Nanobody substitutions against a nucleotide pyrophosphohydrolase

Target, nucleotide pyrophosphohydrolase from Eubacteriales (possibly one domain): MDLNISRMIDMQRELQSIHPEWGGTPPERAQDQLLWAIGEMGEVIDIFKKRGVGQVMDDPTIRRHFIEELSDVQMYLYDIMLCLGITAEEYSEVHFLKHEKNMRRNYKRENEHMFDGKPTV

Starting nanobody, numbered sequentially along the chain: QVQLQESGGGLVQPGGSLRLSCAASGSIRSFSLMGWYRQPPGKQREWVATITKQGFIFYADSVKGRFAISRDNAKNTVYLQMNDLKPEDTAVYYCNAFRRRRLSWGQGTQVTVSS

Predicted starting complex, target first:
């Protein structure tokens, strides 16, 4: 199953609705949600420090736990969008335009590096 | 259920220093975040500083360079060293701790910066 952004945001809204003790998603909670996402990224860092990339790639139990932590990070990002009233459509439009801008910018930067003699990686 | 208790508040002159402590009733090693907030008189609670379990630190612009957050896992305590205190730092200071959508708050300690 491949979930789209709209479905994942709806699932997050549903999860929030059954956990009123979390304080909901009013706009003033957006900064807290971001701090919590940063904390969860720290949990991801700890898995790499304890297990290394190799175990995350090769051990199914460690790999599942790693993906669960990534999913938690993503859920906090969706909670920020809920706090600020950012819809899947609005996010998708901005994401698409940003991607197209980046594709043109990356071309320009690569060409500039080639002509100024600096190595590219 | 971890309980948090702040201490170290008081009356201090401008330019002075205070060190706040936040003692936990249990281990703080499992909290993904711990931090400090403050509520100035007649205003909403505002964020001051956060430290992650891994030691990443973030400050509000108003305190950056004057305040330092740290943690001592062996003592189950988080600290806020406050230097070069200003009248606008006057507030009730709260510590908090966060793990897995659960947020714990202390009861607060009063800091008053006045001549």

All structures and outcomes below were computed, and none was confirmed by experiment.

Mutant 1. F56W+R100K raised the predicted affinity over the starting nanobody and became the parent. In CDR2, Phe56 had only grazed target Ile45, whereas the larger Trp56 lay against Ile38, Gly42 and Ile45. In CDR3, Arg100 had brushed target Glu69 and Tyr76, while Lys100 formed salt bridges with Glu40, Glu69 and Asp72. Either the broader packing or the charge pairing could have supplied the gain.

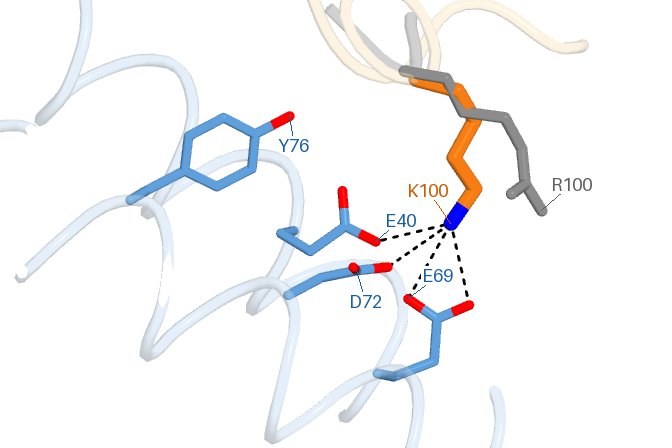
R100K with target Glu40, Glu69, Asp72 and Tyr76, showing the old side chain in gray, the new in orange and target residues in blue. These views use one predicted model apiece and draw its polar contacts as dashes; only those that persist from model to model count as bonds in the text.

Mutant 2. The L33P+T50F+F98S+R101Q variant was predicted to bind far worse than the parent. It replaced Leu33 of CDR1, which had rested on target Leu35, Trp36 and Gly39, and enlarged Thr50 of CDR2 beside target Leu35. It also replaced Phe98 and Arg101 of CDR3, which together had covered target Trp22, Trp36 and Tyr76. No reliable complex emerged, and no single substitution could be blamed.

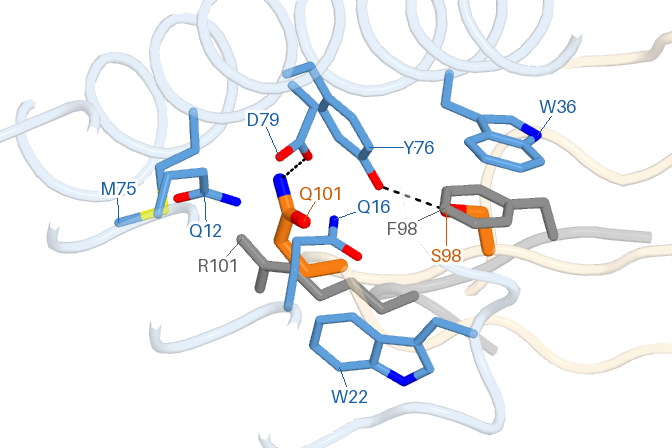
R101Q and F98S with target Trp22, Trp36, Tyr76 and Asp79.

Mutant 3. In the computational screen, L33A+T52S+F58M+L103Y was predicted to weaken binding greatly. The binding mode became uncertain. In the parent, Thr52 and Leu103 had made only glancing contact with target Ile38 and Trp36, respectively, and Phe58 had sat against Ile38. Shortening Leu33 plausibly removed important hydrophobic packing, though the other substitutions may have contributed.

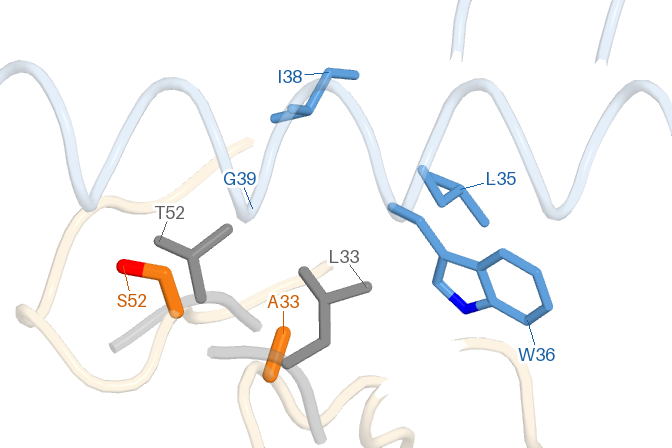
L33A and T52S with target Leu35, Trp36, Ile38 and Gly39.

Mutant 4. If tested, L33Y would be expected to fall far behind the parent. This substitution alone left the nanobody without a dependable placement. Leucine had fitted against Leu35, Trp36 and Gly39 on a target helix, and that space probably could not accommodate a long, rigid phenol ring.

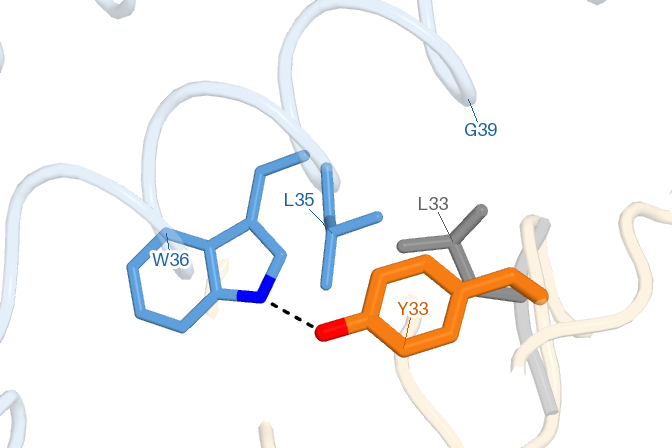
L33Y with target Leu35, Trp36 and Gly39.

Mutant 5. With F98L+R101K, the modelled interaction was undermined, and the parent was kept. Leu98 retained target Trp36 but lost Tyr76. Lys101 still met target Trp22 and Tyr76, adding a backbone hydrogen bond to Trp22, contact with Met75 and a salt bridge to Asp79. Elsewhere, binder Lys100 lost its bridges to Glu40 and Asp72, and Leu33 left Gly39. The losses apparently outweighed the new contacts.

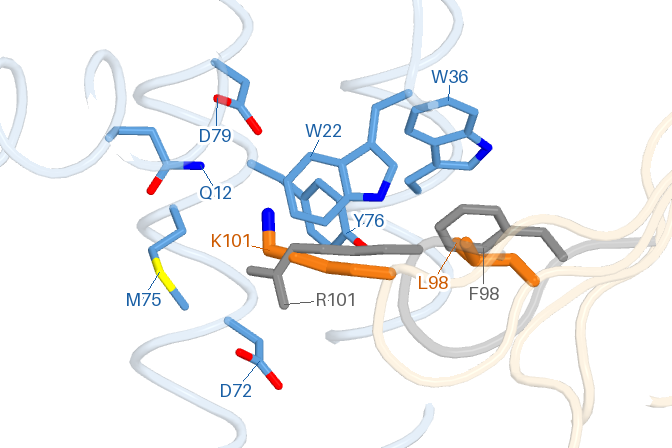
R101K and F98L with target Trp22, Trp36, Met75, Tyr76 and Asp79.

Mutant 6. T52F+F58D+F98L+R101F lowered the predicted affinity sharply, giving no credible complex. Near target Ile38, the nanobody gained bulk at position 52 and traded the Phe58 ring for a carboxylate, a poor partner for a hydrocarbon side chain. CDR3 lost the Phe98 ring and a positive charge facing an acidic surface. Any of these could have mattered.

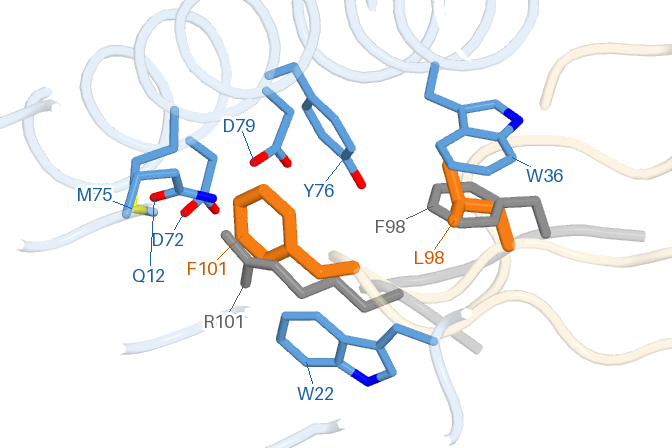
R101F and F98L with target Trp22, Trp36, Tyr76 and Asp79.

Mutant 7. The S32N+T50N+F98Y+L103S variant was predicted to bind about as well as the parent, which stayed in place. In CDR1, Ser32 had touched only target Gly39, while Asn32 also reached Glu43 and hydrogen-bonded to Glu40. Tyr98 kept target Trp36 and hydrogen-bonded to Tyr76, Asn50 still skimmed Leu35, and Ser103 made no lasting contact. Lost packing, of binder Leu33 on Gly39 and Trp56 on Ile38, may have offset the new bonds.

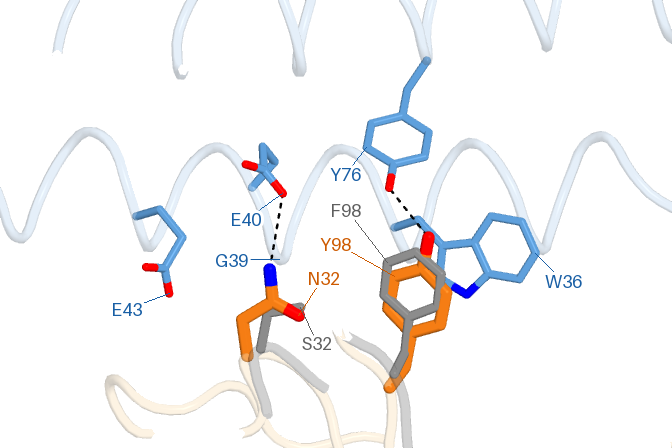
S32N and F98Y with target Trp36, Gly39, Glu40, Glu43 and Tyr76.

Mutant 8. The calculations predicted that Q54E would weaken binding relative to the parent. Gln54 in CDR2 had hydrogen-bonded to target Asp46 and the backbone of Gly42. Glu54 still touched Gly42 but lost both bonds and placed a negative charge beside Asp46. Since the two side chains are similar in shape, the likely causes were the missing hydrogen-bond donor and charge repulsion.

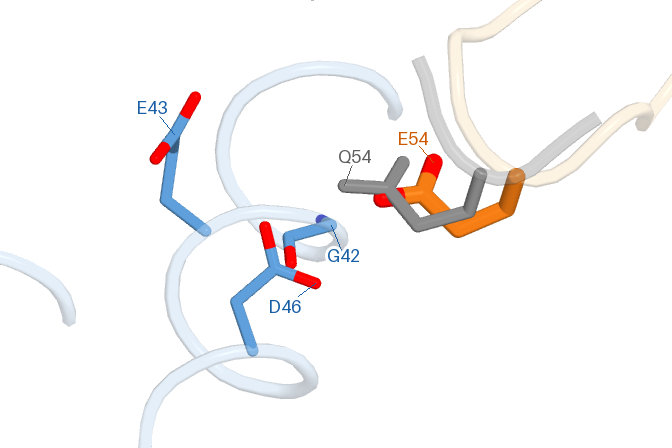
Q54E with target Gly42, Glu43 and Asp46.

Mutant 9. In a binding test, S32K would be expected to come out about level with the parent, and it was not carried forward. Lys32 gave up serine's contact with target Gly39, lay against Glu40 and Glu43, and formed a salt bridge with Glu40. Meanwhile, binder Lys100 lost its bridges to Glu40, Glu69 and Asp72. The two lysines may have competed for one acidic patch.

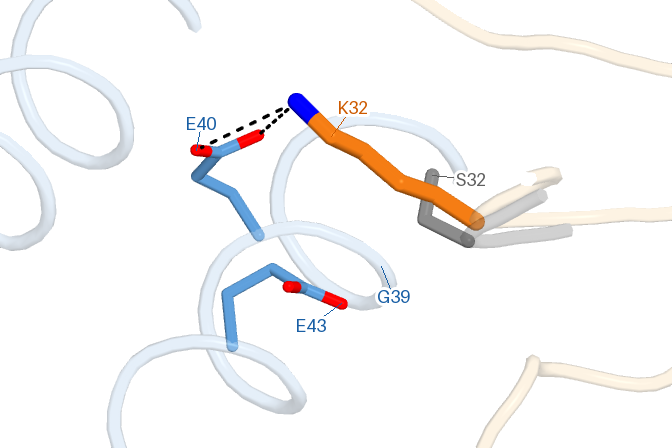
S32K with target Gly39, Glu40 and Glu43.

Mutant 10. L33A+F58L severely undermined the predicted interaction, and the nanobody could not be placed with confidence. Both substitutions shrank hydrophobic side chains, one facing target Leu35, Trp36 and Gly39, the other facing Ile38. The shared L33A suggested a common cause with mutant 3, but Phe58 had been replaced in both as well.

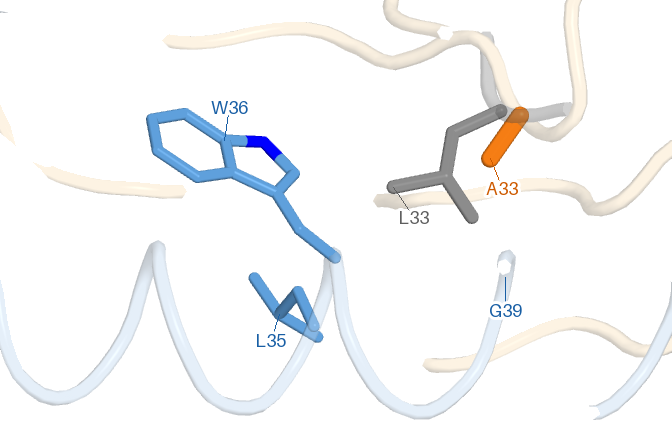
L33A with target Leu35, Trp36 and Gly39.

Mutant 11. L33K+T52I cut the predicted affinity steeply and yielded no trustworthy binding geometry. Lysine brought a charge to the nonpolar site at target Leu35 and Trp36, where shedding its water would probably be costly. Isoleucine added bulk where Thr52 had grazed target Ile38, an effect that could not be separated out.

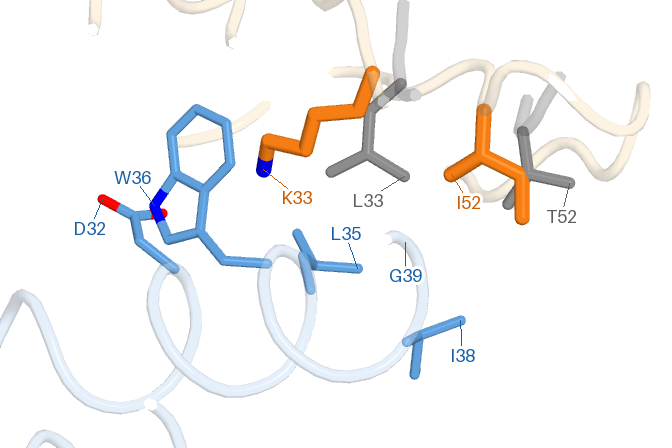
L33K and T52I with target Leu35, Trp36, Ile38 and Gly39.

Mutant 12. The S32T+T52S+K53V+F58Y variant was predicted to bind much worse, with no well-defined complex. Three substitutions were chemically conservative, at positions facing target Gly39 and Ile38. K53V removed the CDR2 charge that had paired with target Glu43 and Asp46, making it the likeliest cause, though it was not isolated.

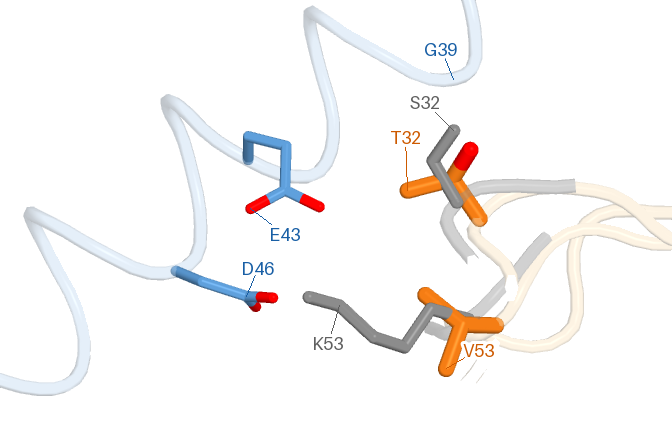
S32T and K53V with target Gly39, Glu43 and Asp46.

Mutant 13. In the screen, S32Q was predicted to strengthen binding, and it became the new parent. Gln32 kept serine's contact with target Gly39, extended to Glu43 and hydrogen-bonded to Glu40. Binder Lys100 lost only its bridge to Asp72. A neutral amide apparently engaged the acidic patch with less disturbance than lysine had caused. Asn32 had made similar contacts in mutant 7, where the accompanying substitutions may have masked a benefit.

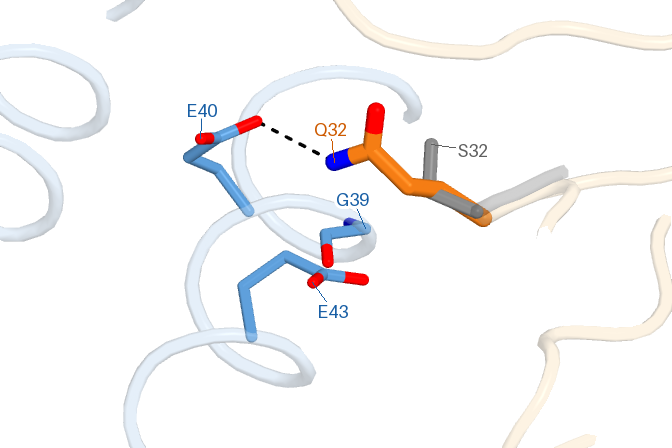
S32Q with target Gly39, Glu40 and Glu43.

Mutant 14. If tested, S30R+F98M+K100R+L103Q would be expected to finish ahead of the parent, so it was carried forward. Arg100 bridged target Glu40 and Glu69 and recovered Asp72. Met98 kept target Trp36 but lost Tyr76, while Gln103 and Arg101 settled against Trp36. Arg30 in CDR1, like the serine before it, made no consistent contact, and Gln32 left Gly39. Fuller charge pairing and coverage of Trp36 probably helped, although no substitution could be credited alone.

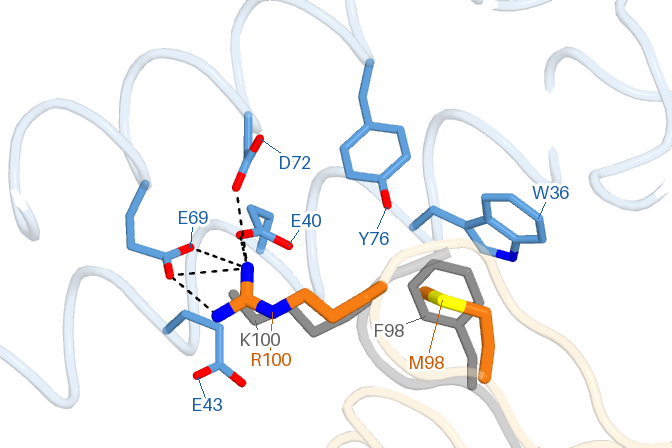
K100R and F98M with target Trp36, Glu40, Glu69, Asp72 and Tyr76.

Mutant 15. With K53Y, the modelled interaction was badly undermined. Lys53 had formed salt bridges with target Glu43 and Asp46, whereas the uncharged Tyr53 only brushed Asp46. This single substitution supported the reading of mutant 12, that these carboxylates called for a positive partner.

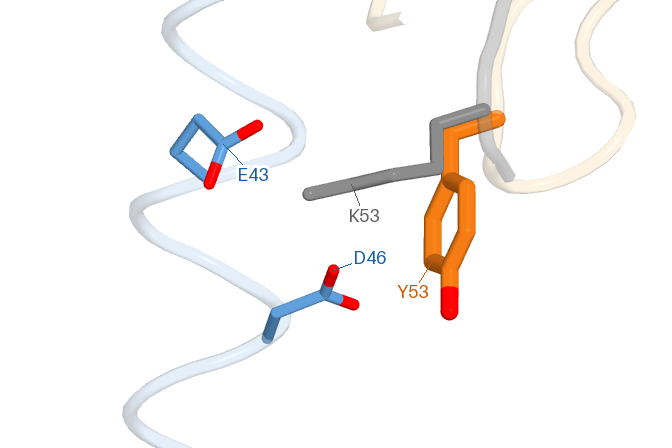
K53Y with target Glu43 and Asp46.

Mutant 16. Q103F lowered the predicted affinity drastically. Phe103 lay against target Trp36, as glutamine had, but binder Arg101 lost its contact with that ring. The bulky aromatic may have crowded CDR3, although the contacts did not account for so large a drop.

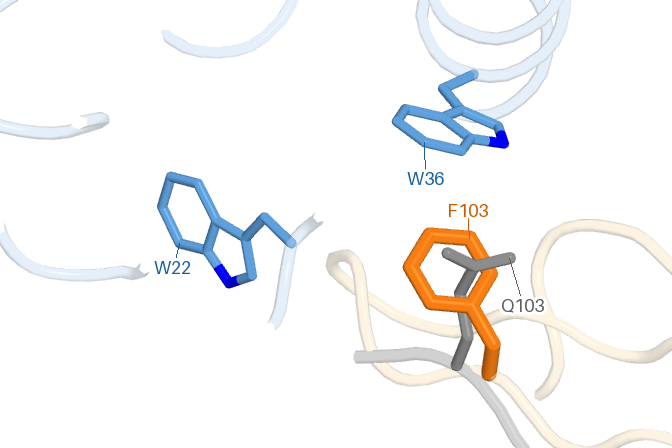
Q103F with target Trp22 and Trp36.

Mutant 17. The L33W variant was predicted to bind far worse than the parent. Trp33 still met target Leu35 and Trp36 but lost Gly39, and binder Arg101 again left Trp36. As with tyrosine, the ring was probably too large to sit closely against the helix.

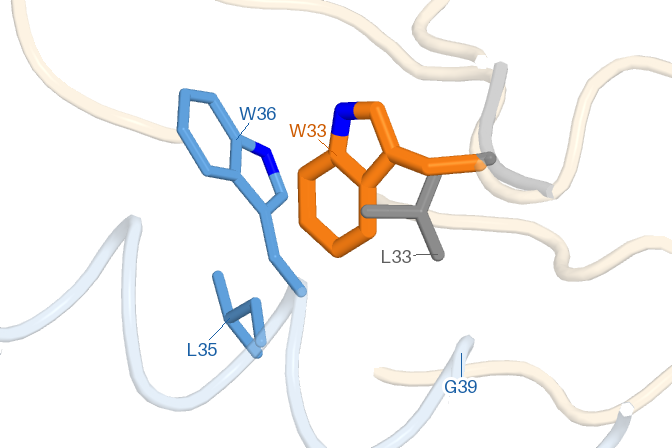
L33W with target Leu35, Trp36 and Gly39.

The best design was mutant 14, which differed from the start by S30R+S32Q+F56W+F98M+L103Q, with position 100 back at arginine. It had a confidently modelled interface and was predicted to bind far better than the starting nanobody.

Final sequence: QVQLQESGGGLVQPGGSLRLSCAASGSIRRFQLMGWYRQPPGKQREWVATITKQGWIFYADSVKGRFAISRDNAKNTVYLQMNDLKPEDTAVYYCNAMRRRRQSWGQGTQVTVSS

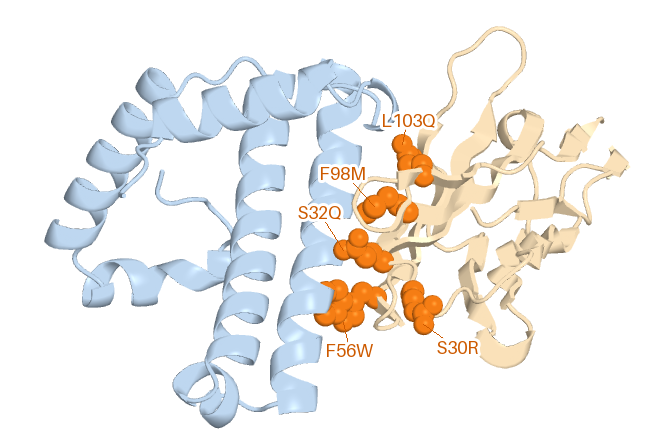
The whole final complex, with the target in pale blue, the nanobody in pale orange and side chains that differ from the start as orange spheres.

Overall, the predictions favored a snug hydrophobic core flanked by positive charges and hydrogen-bond donors. Binder Leu33 suited target Leu35, Trp36 and Gly39, and every mutant that replaced it fared far worse. Trp56 and Phe58 covered the surface around target Ile38, while Met98, Arg101 and Gln103 surrounded target Trp36. Framework Tyr37 and Trp47, never varied, met target Asp32 and Leu35, respectively.

For the target's acidic residues, the predictions favored Lys53 against Glu43 and Asp46, a basic residue at 100 against Glu40, Glu69 and Asp72, and neutral glutamines at 32 and 54 to hydrogen-bond with Glu40 and Asp46. Arg101 paired with Asp79 in the final model. A further lysine at 32 brought no gain. The predictions argued against large aromatics at 33 or 103, an acid at 54, and loss of the positive charge at 53.